# A minibinder for 4-oxalocrotonate tautomerase, mutation by mutation

The target is 4-oxalocrotonate tautomerase. The site is a mostly helical surface where leucines and an isoleucine lie among serines and charged side chains.

Target sequence: MPLVAIDVSNKISKKMEVSLMKSVYVIIKEVFSLSDQDISIRLTVHETHRFSINIQEDVQNSLDTIISIDCFPGRSIETKKLLFNKIFTSLELLGIPRNTIKIVLREISKDDWGL

Starting 90-residue minibinder: SIEADYALIEAAIDMMIAEYPDARPELKEIKRQFRIAHKRGESLNKVIRLLKQLLQKFKEKGGTESDRQLVRSLKILIRMVEELQRKIAS

Computed backbone of the complex, before any changes:
Amino acid sequence: MPLVAIDVSNKISKKMEVSLMKSVYVIIKEVFSLSDQDISIRLTVHETHRFSINIQEDVQNSLDTIISIDCFPGRSIETKKLLFNKIFTSLELLGIPRNTIKIVLREISKDDWGL
Amino acid sequence: SIEADYALIEAAIDMMIAEYPDARPELKEIKRQFRIAHKRGESLNKVIRLLKQLLQKFKEKGGTESDRQLVRSLKILIRMVEELQRKIAS
């Protein structure tokens, strides 16, 4: 039942936004062995002056991307590392540099989900 | 799993078809060959060869930032397919 929030710079094209959402969906589904209806994704586009993963760099040309994944506890460290590595690889394939990507996984107790 | 790897690589090819119009016909043919190899249980060596030919074409073409991004992306895709091929062959 993962909830995924993707935050991107407006330097990422609308076509790339769609590809990014599909990529993240497919990767989480396969690595976590989920069904098609278990994952919810939202994507938010930010003006470059309001969004940065490294405030000290020039953000005008940055493809800054933050991916936040809320999920149930219990997956191994190895599974989490596989998830991160596949997401980084897929986004690099789209032309988003590794150093403009932040990924966080937040394990939320099953009791704290409004299901 | 091997089947999950096929699904992820096909999704990666689809993303590249969408993002790189100058290589779209070649990437569509590569996708077709990838699907045939999967369905028939054949090696991915032809797919790898086609990807390397496309990589070389755009390395020699040069010029635009889009072409350079495509070259970087093709290197990543080739690595993914080679890894899957090694799993199939073992």

Binder helix 1 runs along the target from Met16 to Glu30 and reaches its Leu93 and Leu94, while binder helix 4 meets target Glu92 and Leu93. All structures and binding outcomes here are computed predictions, not measurements. Each step is compared with the working design, the best variant so far.

## Isoleucine 76 to glutamine

Q: Does a polar side chain suit this helix 4 position?

A: Isoleucine 76 to glutamine lowers predicted affinity and is dropped. Isoleucine rests against target Glu92 and Leu93, whereas the mutant cannot be placed reliably on the target. Losing a nonpolar partner for Leu93 is a plausible cause.

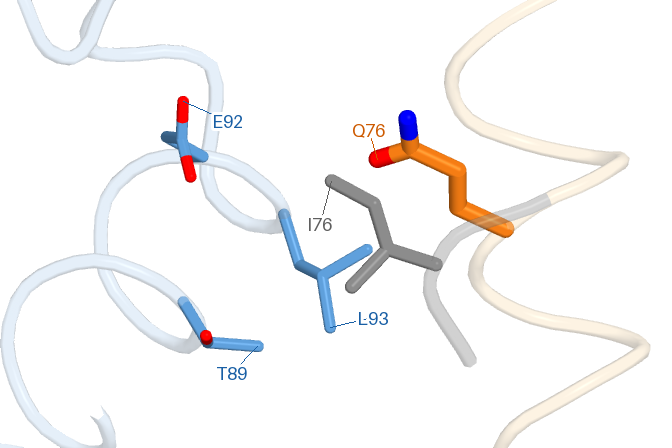
Isoleucine 76 to glutamine, with the old side chain gray, the new one orange, and target Thr89, Glu92 and Leu93 blue. Only one of the repeated predictions is pictured each time, with dashes for its possible hydrogen bonds; the discussion ignores those that don't recur across predictions.

## Alanine 18 to aspartate

Q: What does an acid do on helix 1 near target Lys15?

A: Alanine 18 to aspartate leaves predicted affinity about level, so alanine stays. A glancing contact with Lys15 becomes a backbone hydrogen bond, but binder Ala4 loses touch with target Glu30. The two effects may cancel.

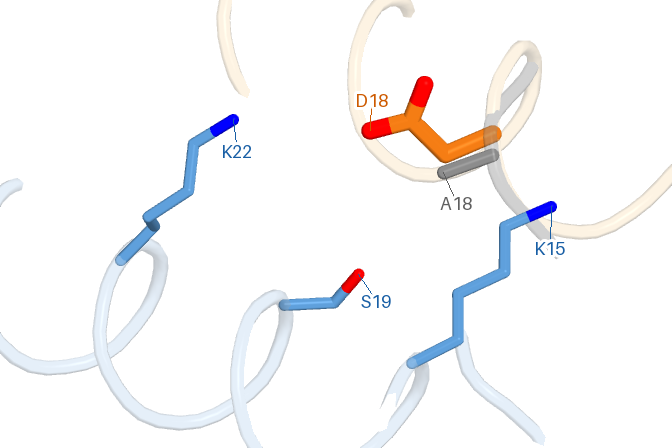
Alanine 18 to aspartate, beside target Lys15, Ser19 and Lys22.

## Alanine 12 to valine, alanine 18 to glutamine

Q: What if two helix 1 alanines grow?

A: Predicted affinity is lower with valine 12 and glutamine 18, and neither is kept. Binder Ala12 touches target Leu93 and Ala18 grazes target Lys15, but the mutant has no dependable bound model, so neither mutation can be singled out.

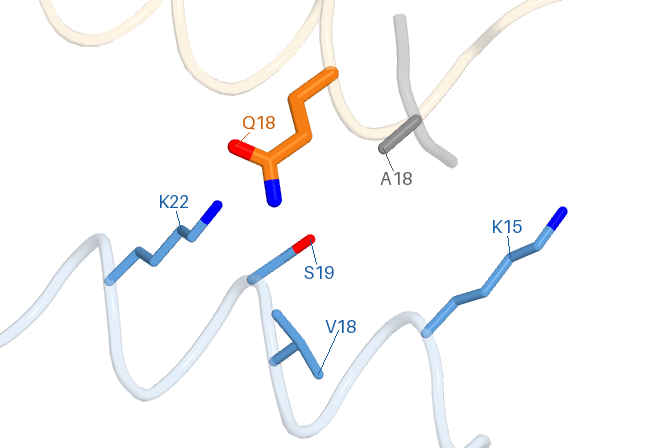
Alanine 18 to glutamine, with target Lys15, Val18, Ser19 and Lys22.

## Alanine 12 to glutamate, glutamate 19 to threonine

Q: Can helix 1 carry its acid elsewhere?

A: Glutamate 12 with threonine 19 gives lower predicted affinity, and both are discarded. The original residues meet target Leu93 and Met16, respectively; the mutant's placement is uncertain. A charge beside leucine may be costly, though this pair cannot establish that.

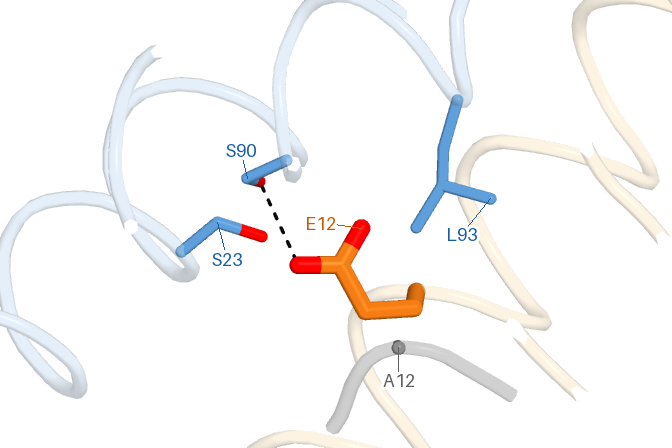
Alanine 12 to glutamate, near target Ser23, Ser90 and Leu93.

## Alanine 12 to leucine

Q: How does a longer nonpolar side chain fare here?

A: Alanine 12 to leucine raises predicted affinity and enters the working design. Alanine reaches only target Leu93, while leucine also meets Ser90 and Leu94, probably burying more hydrophobic surface. Binder Met15 gains contact with target Lys22 too.

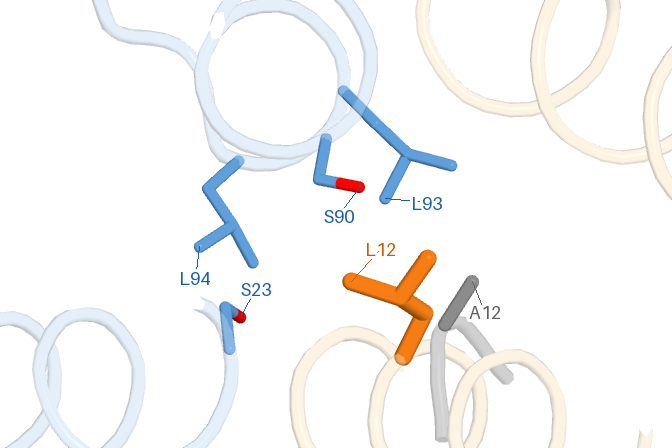
Alanine 12 to leucine, among target Ser23, Ser90, Leu93 and Leu94.

## Methionine 80 to threonine

Q: What happens when this helix 4 side chain shortens?

A: Predicted affinity falls with methionine 80 to threonine, so methionine remains. It brushes target Thr89, Ser90 and Leu93, while threonine brushes only Thr89, and binder Met15 loses target Lys22. Light contacts may add up, and threonine also tends to suit helices less.

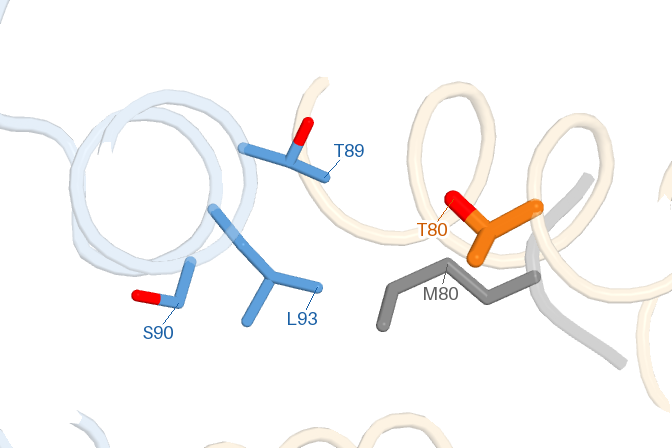
Methionine 80 to threonine, with target Thr89, Ser90 and Leu93.

## Methionine 15 to phenylalanine

Q: Does an aromatic ring belong on helix 1?

A: Methionine 15 to phenylalanine makes predicted affinity much higher and is carried forward. The ring retains target Ser19 and Leu94, gives up Lys22, and adds target Lys15 and Met16. A broad, rigid face seems to fit this patch better than a flexible chain.

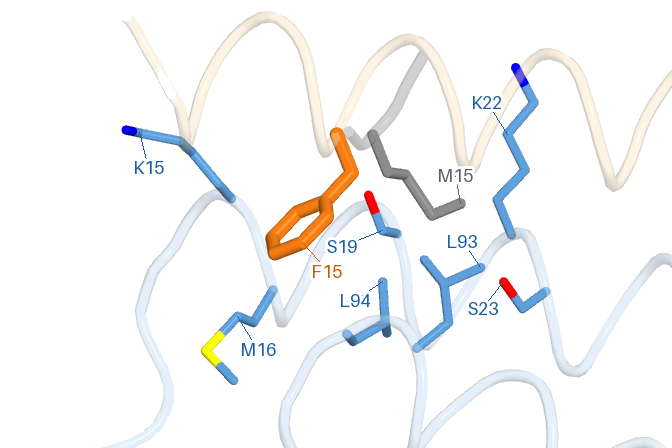
Methionine 15 to phenylalanine, with target Lys15, Met16, Ser19, Lys22 and Leu94.

## Arginine 79 to lysine

Q: Does the kind of positive charge matter here on helix 4?

A: Predicted affinity is essentially unchanged by arginine 79 to lysine, and arginine stays. Its faint contact with target Thr89 disappears, while binder Ser1 gains a backbone hydrogen bond to target Glu30. Position 79 looks peripheral.

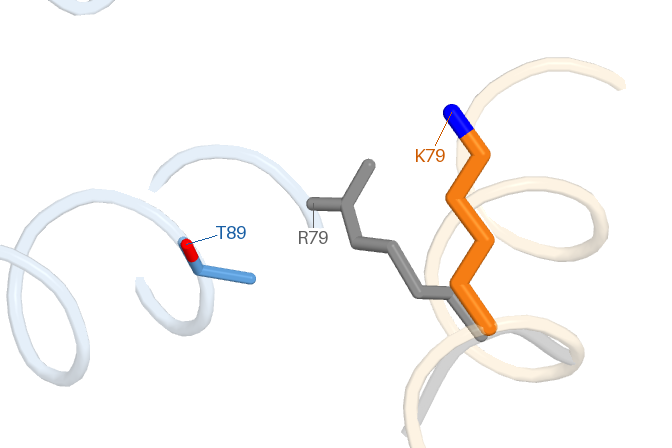
Arginine 79 to lysine, near target Thr89.

## Isoleucine 76 to lysine

Q: What about a positive charge facing target Glu92?

A: Isoleucine 76 to lysine sends predicted affinity far lower and is rejected. Lysine still lies against target Glu92 and Leu93 and forms a salt bridge with the glutamate, but binder Ser73 loses its packing against Leu93. The charge pair apparently cannot replace isoleucine's compact, nonpolar fit.

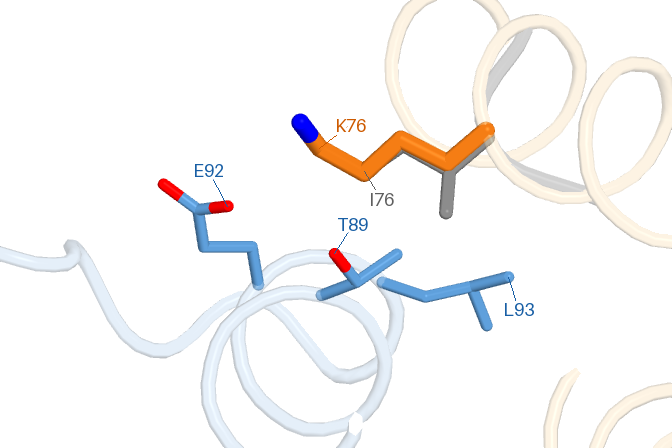
Isoleucine 76 to lysine, beside target Thr89, Glu92 and Leu93.

## Aspartate 5 to asparagine, isoleucine 76 to phenylalanine

Q: How do an amide on helix 1 and a ring on helix 4 combine?

A: Asparagine 5 with phenylalanine 76 gives much lower predicted affinity, and neither is retained. Asparagine replaces a like-charge encounter with target Glu30 with a hydrogen bond. Phenylalanine adds target Thr89 to Glu92 and Leu93, yet binder Ser73 again loses its packing against Leu93. The ring may be too bulky, although its effect is not isolated.

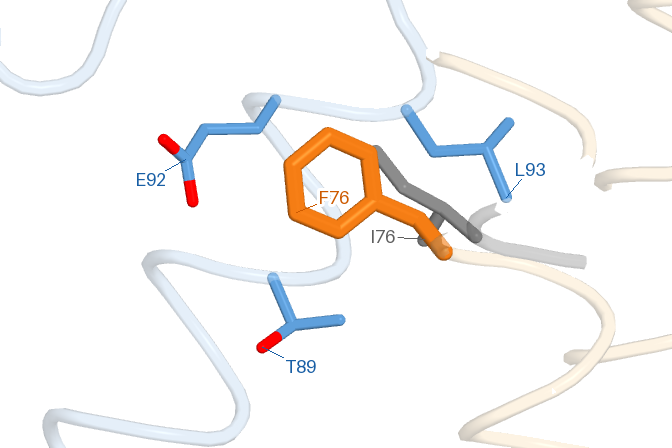
Isoleucine 76 to phenylalanine, with target Thr89, Glu92 and Leu93.

## Phenylalanine 15 to tyrosine

Q: What does a hydroxyl on the helix 1 ring change?

A: Predicted affinity holds about steady for phenylalanine 15 to tyrosine, so phenylalanine stays. Tyrosine keeps the same neighbors and hydrogen bonds to the backbone of target Leu94. That bond may only repay the cost of taking the hydroxyl out of water.

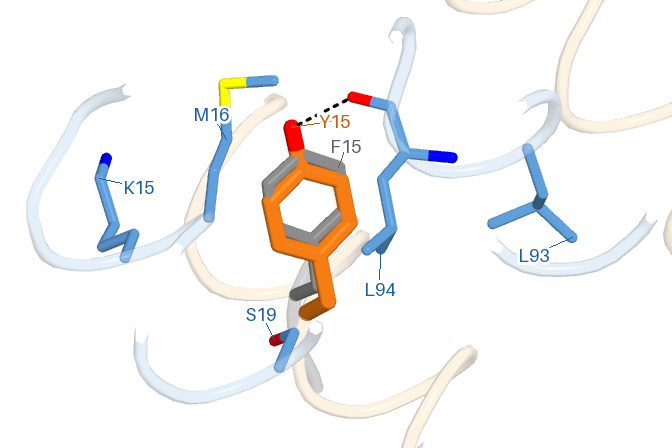
Phenylalanine 15 to tyrosine, among target Lys15, Met16, Ser19, Leu93 and Leu94.

## Isoleucine 76 to asparagine

Q: Can a short amide serve on helix 4?

A: Isoleucine 76 to asparagine sharply lowers predicted affinity and is set aside. Asparagine keeps contact with target Leu93 but loses Glu92. Together with glutamine and lysine, it suggests that polar side chains fit poorly here.

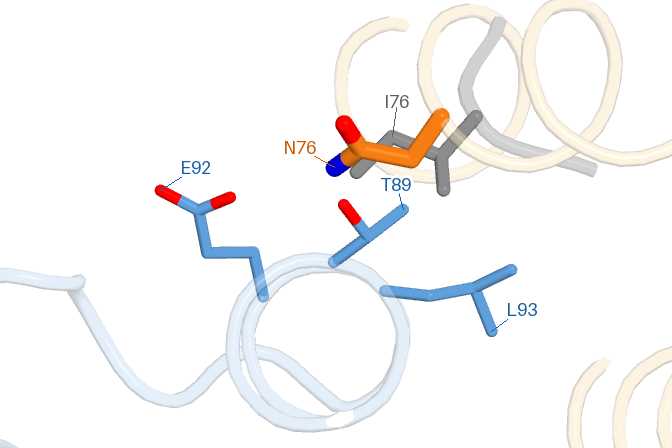
Isoleucine 76 to asparagine, near target Thr89, Glu92 and Leu93.

## Alanine 11 to valine

Q: What does extra bulk do opposite target Lys22?

A: Predicted affinity is higher with alanine 11 to valine, which joins the working design. Both helix 1 residues lean on Lys22, and valine may cover more of its hydrocarbon stem. Binder Ser1 also gains a backbone hydrogen bond to target Glu30, though that appears with lysine 79 without a net benefit.

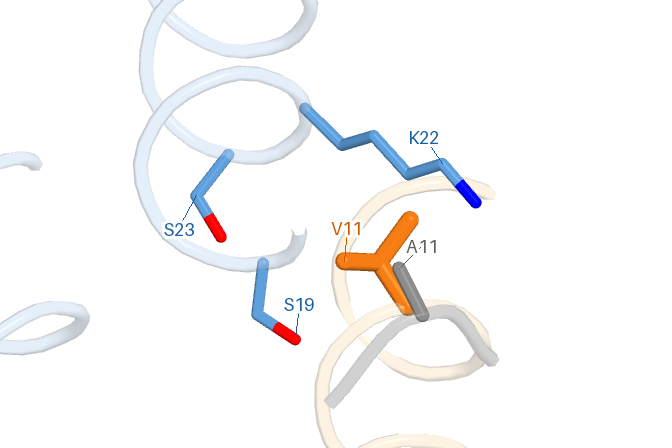
Alanine 11 to valine, beside target Ser19, Lys22 and Ser23.

## Glutamine 69 to arginine

Q: Does a long, charged side chain suit this part of helix 4?

A: Glutamine 69 to arginine hardly moves predicted affinity and is not adopted. Glutamine skims target Glu92, Leu93 and Gly95, while arginine finds no lasting partner. Those faint contacts appear to matter little.

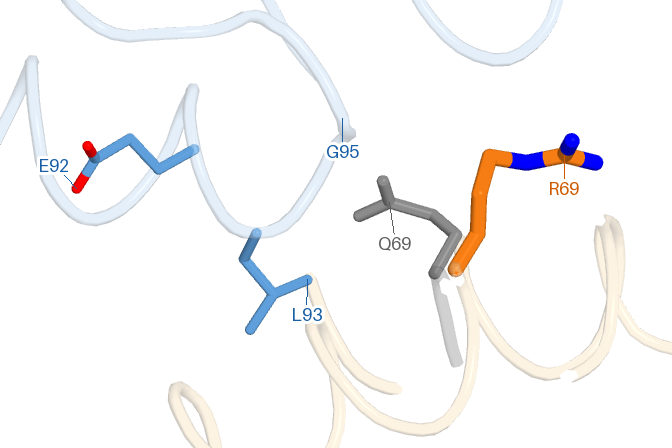
Glutamine 69 to arginine, with target Glu92, Leu93 and Gly95.

## Leucine 8 to glycine, arginine 79 to glutamine

Q: What follows from trimming a residue on each contacting helix?

A: Predicted affinity drops with glycine 8 and glutamine 79, so the working design stands. Leucine's contacts with target Ser23 and Ile27 give way to a light touch on Val26, and position 79 loses target Thr89. Glycine, which removes packing and tends to loosen helices, is the likelier cause, but it is not tested alone.

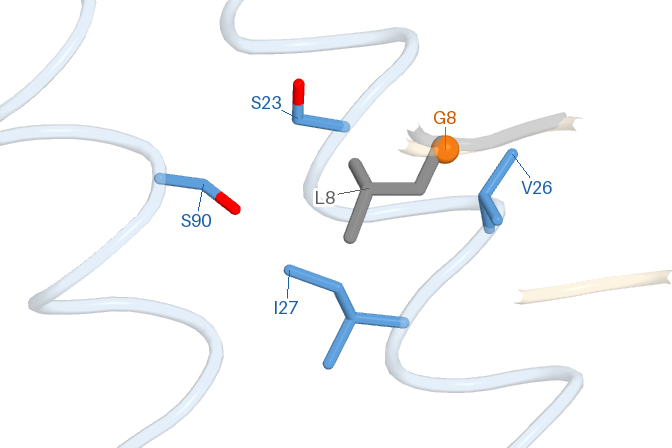
Leucine 8 to glycine, near target Ser23, Val26, Ile27 and Ser90.

## Alanine 7 to leucine, methionine 16 to leucine

Q: How does helix 1 respond to two more leucines?

A: Leucines at 7 and 16 bring higher predicted affinity, and both are kept. Binder position 7 still only grazes target Val26, and position 16 still sits against target Leu93. The contacts neither explain the gain nor assign it to one mutation.

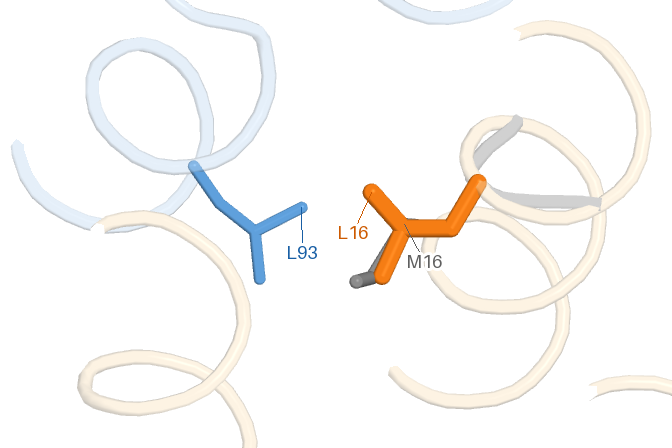
Binder methionine 16 to leucine, beside target Leu93.

## The resulting design

The best design overall combines alanine 7 to leucine, alanine 11 to valine, alanine 12 to leucine, methionine 15 to phenylalanine and methionine 16 to leucine. Its predicted affinity is far higher than the starting design's, and its interface is modelled with confidence.

Final sequence: SIEADYLLIEVLIDFLIAEYPDARPELKEIKRQFRIAHKRGESLNKVIRLLKQLLQKFKEKGGTESDRQLVRSLKILIRMVEELQRKIAS

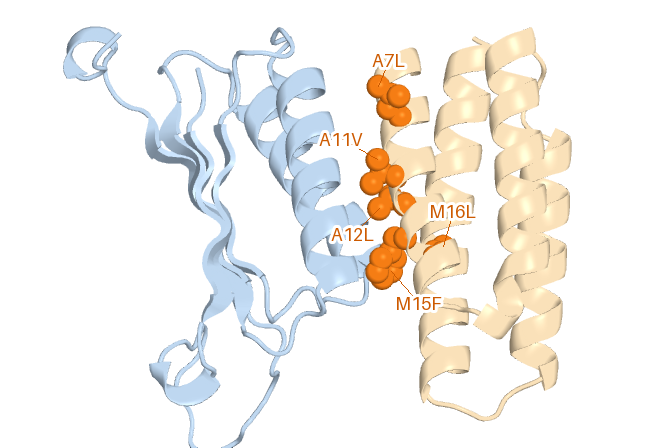
The final complex, with the target pale blue, the binder pale orange and side chains that differ from the start as orange spheres.

## What this target wants

The predictions favor nonpolar cover for target Leu93 and Leu94, supplied by leucine at binder position 12 and an aromatic ring at 15. Along the same helix, they favor valine at 11 against target Lys22, the paired leucines at 7 and 16, and probably leucine at 8 against target Ile27.

On binder helix 4, they favor isoleucine at 76 and methionine at 80, with Ser73 staying close to target Leu93. They argue against polar or charged residues at 76 and threonine at 80 and, less certainly, against a ring at 76, an acid at 12 or glycine at 8. An added hydrogen bond or salt bridge is no guarantee of higher predicted affinity here; the clearest gains come with well-fitted hydrophobic side chains.